Side-chain replacements in an antibody Fv modelled against truncated hemoglobin GlbO

The starting design is an antibody Fv that sits across helices and loops of the group 2 truncated hemoglobin GlbO, mainly through its heavy chain. All structures are computer models, and all binding effects are predicted rather than measured.

Target sequence: MSQMSVEELYEHLGEDQLQRLIAAFYSRVKSDDILRPMYPADDFSGAEYRLKEFLVYRLGGPQRYLEERGHPALRMRHAPFAIDQSARDRWIELMNQAMLEVDLPTEAAEILKSFFDQMATFLINRAG

Starting design: VH: EVQLVQSGAEVKKPGASVKVSCKASGYTFTIYFMHWVRQAPGQGLEWIGGIYPGTGRTFYRRKFQGRVTMTADTSTSTVYMELSSLRSEDTAVYYCARGDEFTQFNLHYWGQGTLVTVSS VL: DVQVTQSPSSLSASVGDRVTITCRSSQSIDDGYNFNFFSWYLHKPGKAPQLLIYEVSKRASGVPDRFSGSGSGTDFTLTISSLQPEDFATYYCQQFDEEVGTFGQGTKVEIK

Folding the sequences together gives this model.
Amino acid sequence: MSQMSVEELYEHLGEDQLQRLIAAFYSRVKSDDILRPMYPADDFSGAEYRLKEFLVYRLGGPQRYLEERGHPALRMRHAPFAIDQSARDRWIELMNQAMLEVDLPTEAAEILKSFFDQMATFLINRAG
Amino acid sequence: EVQLVQSGAEVKKPGASVKVSCKASGYTFTIYFMHWVRQAPGQGLEWIGGIYPGTGRTFYRRKFQGRVTMTADTSTSTVYMELSSLRSEDTAVYYCARGDEFTQFNLHYWGQGTLVTVSS
Amino acid sequence: DVQVTQSPSSLSASVGDRVTITCRSSQSIDDGYNFNFFSWYLHKPGKAPQLLIYEVSKRASGVPDRFSGSGSGTDFTLTISSLQPEDFATYYCQQFDEEVGTFGQGTKVEIK
């Protein structure tokens, strides 16, 4: 039995499910003592939008992210303030809680867990 | 596994155009930015530009604007780089390279290179 | 477009030596963020370039830990802590600014 690829998840989950996931994640970030200070107060909703559009694109959905904002790297400026090992672990913890809240199908949740684990590790930005 | 396979060597005269192909396999073609980089004999690496294959959106270094055109064919998972008004200084090995999944700026995978020779 | 100046243009060293290569960019893109799109590549004749270091200091998969990167602002350094025979190559830094990338001129490392 072949497992669904991460690029097939948009087809399975749809735009509304992904939006709910990201909203649930950011509602937790807003009150988190580790992550909240790493996000600019006046651009929090922008960060939420950018992550949602990035995921829509990356999971195989419409590529609006690429048309509106140029290179993904230019939109990730806020992440470099945030990510060391402890912030990475908290990011994953809150994202996992968000996935449970929105009741993702089990297979999709496991694929996303792996993808988010890789992404959060990739974004660790402390000096080595 | 990710593979990038480029078209064969080309010999051209000054003033002509060349179109180099790069066929991708082993990943979702439309997600990743494809870069083009060249190296002239005795010179360093030079970034030319790139394309997002799913949208056709391109980014070119200013030096090449007006002479370079990059396109993608999603049905064959192939990107093309066409360089026009060739000069002897355009003699180089041309590489395609795939960006990473998060920033698109880290070039983990490279084609084998295509030698383009421009001589009178 | 950003300009990137790499030095030295070449060097000779013995196996086991510590080697340091520097790059300076004409402008900083690290304007209050910790994330920097600065990388190092290794290139050997007849082969495609190979990514060594990305985001200033992160080693690419399979790259030995004798390779390290550091730097901030406009000044960046690649260090090879103990040069090995297979490290004979030309090394390039690269920085992406807004929409384009710029390579340094390269440093040829010759093993004595």

Numbering is sequential along each chain; binder residues are marked heavy or light, and all others belong to the target. Heavy F33, Y52, F59 and F105 surround target H71, while heavy F102 lies against target F115, Q118, M119 and F122. Heavy T55 rests on target L66 and E67, and heavy R57 hydrogen-bonds to the L66 backbone.

Introduced into the starting design, heavy Q104E produces a predicted gain in binding and becomes the running best. This CDR-H3 residue gives up a hydrogen bond to Y57, and the similarly sized but charged glutamate only grazes P72 and A73. These contacts do not explain the gain.

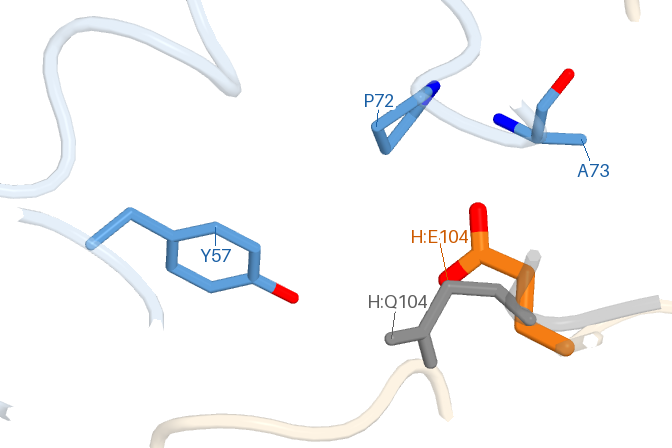
Heavy Q104E with Y57, P72 and A73, showing the old side chain in gray, the new in orange and target residues in blue. These views use one predicted model apiece and draw its polar contacts as dashes; only those that persist from model to model count as bonds in the text.

Spanning all three heavy CDRs, heavy I31S + R57V + E104Q greatly weakens predicted binding. Heavy I31 had rested against E7, Y57 and R58, and heavy R57 had held the L66 backbone; the third replacement undoes the preceding one. The candidate cannot be placed reliably, so its contacts cannot apportion the loss.

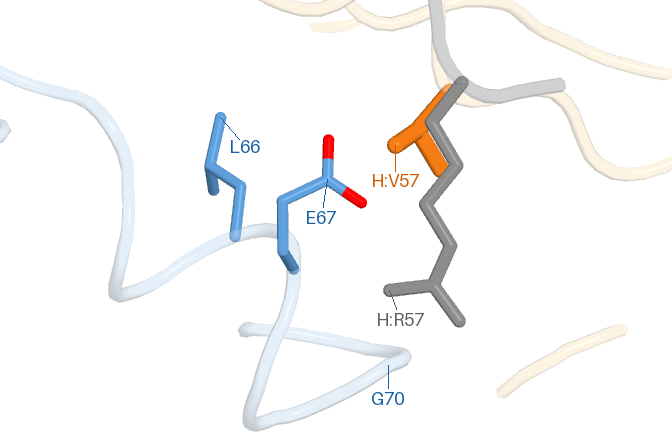
Heavy R57V, laid onto the earlier pose, with L66, E67 and G70.

The heavy Y32D + Y52T + F102M variant shows much poorer computed binding. It removes aromatic rings from the edge of E7 and R58, from L66 and P72, and from the F115–F122 patch, respectively. No dependable pose emerges; lost packing is a plausible cause, but no replacement is isolated.

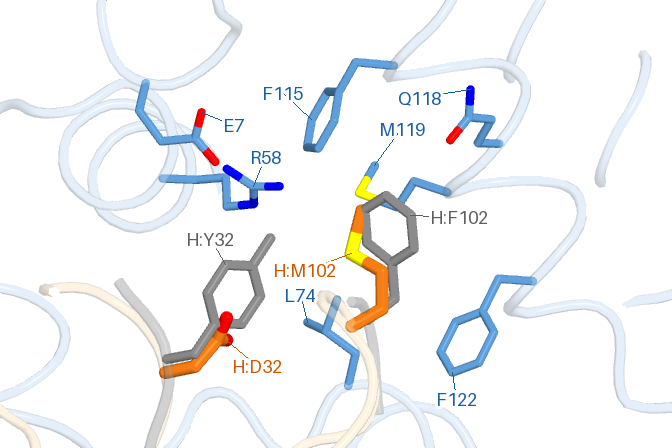
Heavy F102M and heavy Y32D with E7, R58, F115, M119 and F122.

For heavy R57V alone, we would expect binding far weaker than the running best's. Valine has neither the reach nor the side-chain donors to keep this CDR-H2 bond to the L66 backbone, and the pose becomes uncertain. This replacement could by itself account for the earlier loss in combination.

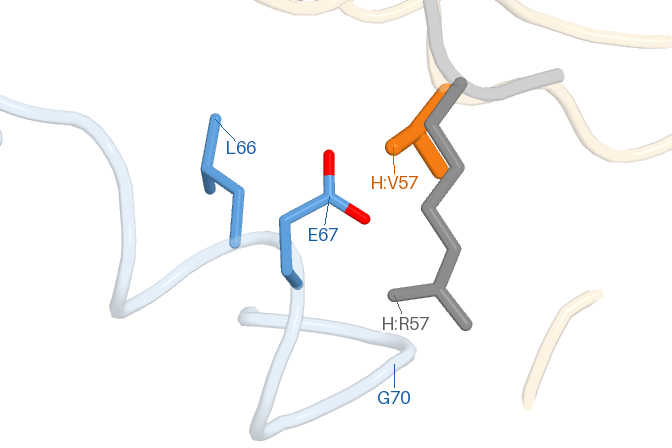
Heavy R57V superimposed on the earlier pose beside L66, E67 and G70.

Relative to the running best, heavy E104M is predicted to bind far worse, with no trustworthy placement. Although glutamate only brushes P72 and A73, the result suggests that this loop suits a polar neighbour better than a hydrophobic one.

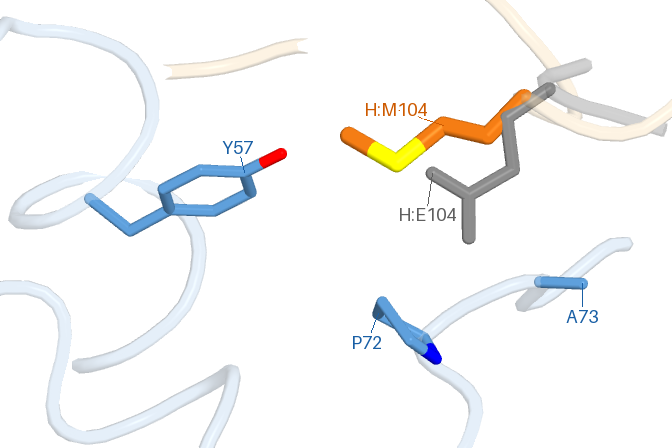
Heavy E104M, laid onto the earlier pose, with Y57, P72 and A73.

Introduced into the running best, heavy T55V produces a gain in modelled binding and is carried forward. Both side chains lie against Q63, L66 and E67 from CDR-H2. Valine keeps threonine's branched shape but exchanges a hydroxyl for a methyl, which may be easier to bury beside L66.

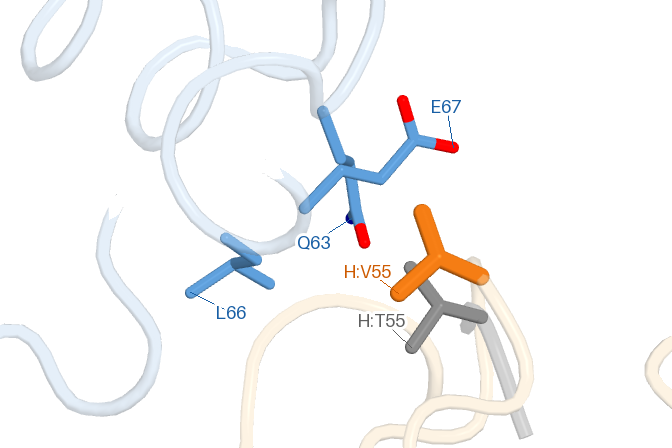
Heavy T55V with Q63, L66 and E67.

The CDR-H2 replacement heavy R57S weakens predicted binding. Arginine now bonds to the backbones of both L66 and E67, whereas serine keeps no lasting contact. The pose shifts and heavy F33 and Y52 leave target H71, suggesting that the long arginine anchors its neighbours.

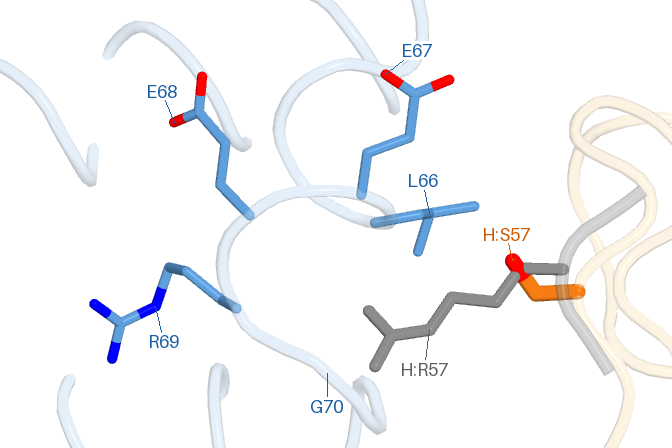
Heavy R57S with target residues L66 through G70.

The heavy E104K variant shows much poorer predicted binding. In the running best, glutamate hydrogen-bonds to the A73 backbone; lysine finds no steady partner, the binder moves, and heavy F33 and Y52 again lose target H71. A preference for a strong hydrogen-bond acceptor would explain why glutamate outranks glutamine, methionine and lysine.

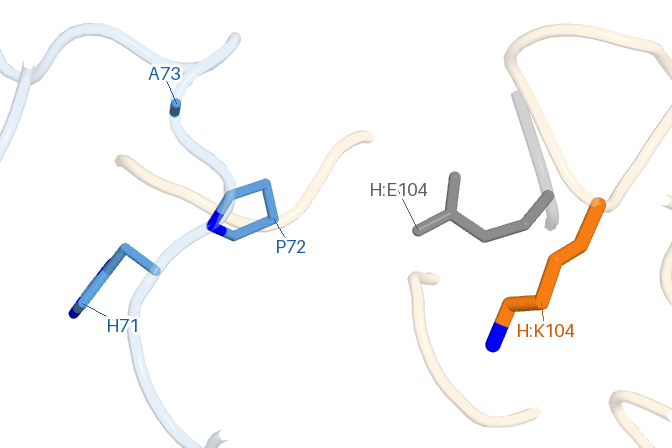
Heavy E104K with H71, P72 and A73.

For heavy G54S + heavy T103Y + light F35P, we would expect weaker binding than the running best's. Serine gains a hydrogen bond to Q63 as heavy T30 loses one, and tyrosine stays on F122. In CDR-L1, proline abandons the ring's contacts with R75, M76 and A79 and merely skims N125. That loss may outweigh the gains, though the effects are not separated.

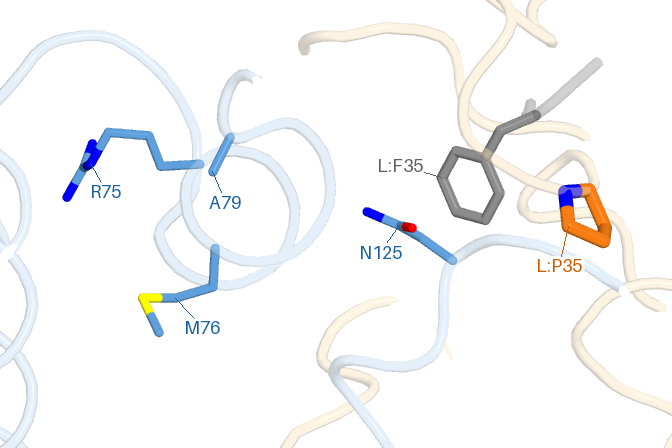
Light F35P with R75, M76, A79 and N125.

Relative to the running best, heavy F33Y is predicted to bind far worse. This CDR-H1 phenylalanine sits against H71, and tyrosine yields no reliable pose. The two differ by only a hydroxyl, which perhaps lacks room or a bonding partner.

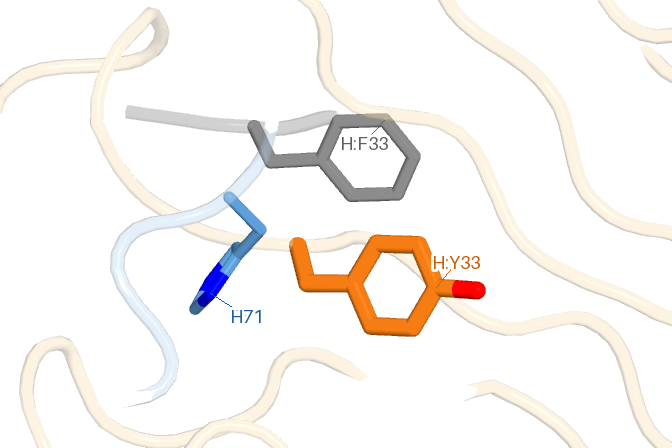
Heavy F33Y with H71.

Placed in the running best, heavy Y52R produces a large loss in computed binding. Arginine still reaches L66 and P72 from CDR-H2, but loses tyrosine's packing and hydrogen bond with H71. Heavy F33 also leaves H71, so the ring appears to help hold the aromatic cluster together.

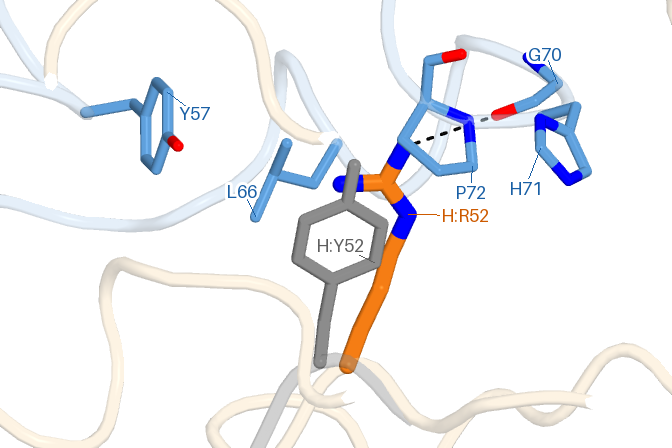
Heavy Y52R with Y57, L66, G70, H71 and P72.

Spread over both chains, heavy G54W + light I29M + light E55Y sharply weakens predicted binding. Tryptophan presses on Q63, which glycine had scarcely met, and methionine loses a marginal contact with M76. In CDR-L2, tyrosine trades a salt bridge to R75 for contact with F122. The pose shifts and heavy V55 leaves Q63 and E67; added bulk and lost charge pairing are both possible causes.

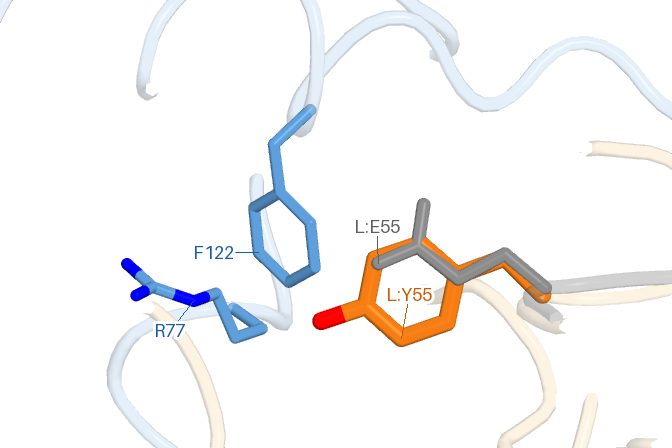
Light E55Y with R77 and F122, the old binder laid onto the new pose.

The heavy F59R + light Y33S + light F35M variant shows poorer modelled binding. Arginine hydrogen-bonds to H71 where phenylalanine had packed, serine keeps A79 but loses P80, and methionine keeps R75 while exchanging M76 and A79 for R126. The bonds from heavy Y52 to H71 and heavy E104 to A73 disappear, so the new bond may not repay what is disturbed.

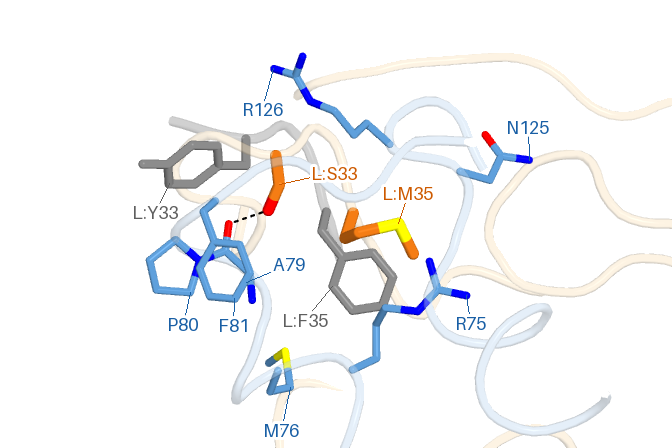
Light F35M and light Y33S with R75, M76, A79, P80 and R126.

For heavy V55I + light Y33L + light F35Y, we would expect stronger binding, and this candidate becomes the running best. Isoleucine retains Q63, L66 and E67, leucine keeps A79 without P80, and tyrosine keeps R75 while moving from M76 and A79 to N125. A larger nonpolar side chain beside L66 or a more polar ring beside N125 could help, but neither is tested alone.

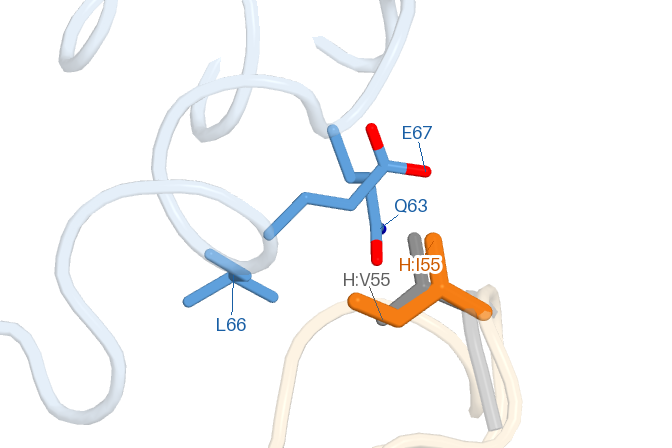
Heavy V55I with Q63, L66 and E67.

Relative to the running best, light L33N is predicted to bind about the same and is not retained. Asparagine loses leucine's contact with A79, while light Y35 picks it up, possibly compensating.

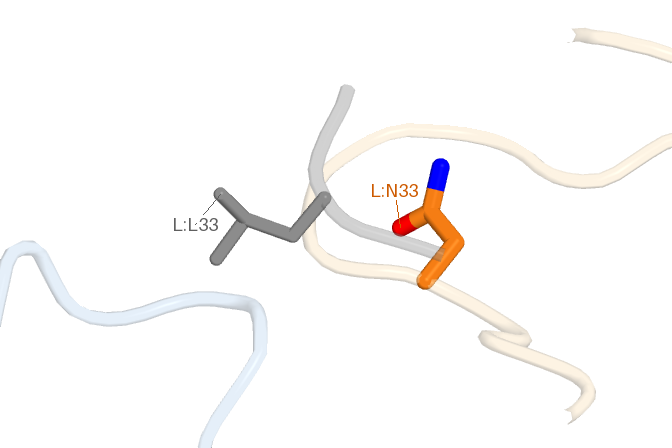
Light L33N, with the old binder laid onto the new pose and no target residue near enough to draw.

The best design overall carries heavy T55I + heavy Q104E + light Y33L + light F35Y. Its interface is modelled with confidence, and its predicted binding is far better than the starting design's.

Final design: VH: EVQLVQSGAEVKKPGASVKVSCKASGYTFTIYFMHWVRQAPGQGLEWIGGIYPGIGRTFYRRKFQGRVTMTADTSTSTVYMELSSLRSEDTAVYYCARGDEFTEFNLHYWGQGTLVTVSS VL: DVQVTQSPSSLSASVGDRVTITCRSSQSIDDGLNYNFFSWYLHKPGKAPQLLIYEVSKRASGVPDRFSGSGSGTDFTLTISSLQPEDFATYYCQQFDEEVGTFGQGTKVEIK

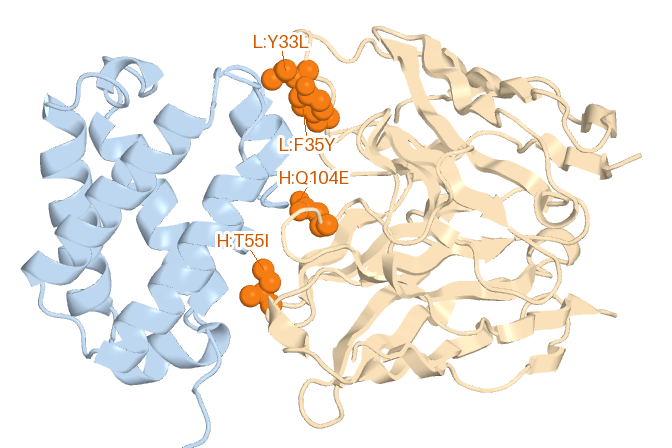
The final complex, with the target in pale blue, the binder in pale orange and side chains that differ from the start as orange spheres.

Against GlbO, the predictions favor an aromatic cluster around H71, particularly phenylalanine at heavy 33 and tyrosine at heavy 52. They favor side chains that bond to the nearby target backbone, arginine at heavy 57 and glutamate at heavy 104, and a branched hydrophobic residue at heavy 55. Heavy F102 on the F115–F122 patch, a ring at light 35 and an acid at light 55 near R75 also appear useful, although that evidence comes from combined replacements. Light 33 seems tolerant. The predictions disfavor shortening heavy 57, placing methionine or lysine at heavy 104, adding a hydroxyl at heavy 33, and exchanging the heavy 52 ring for arginine.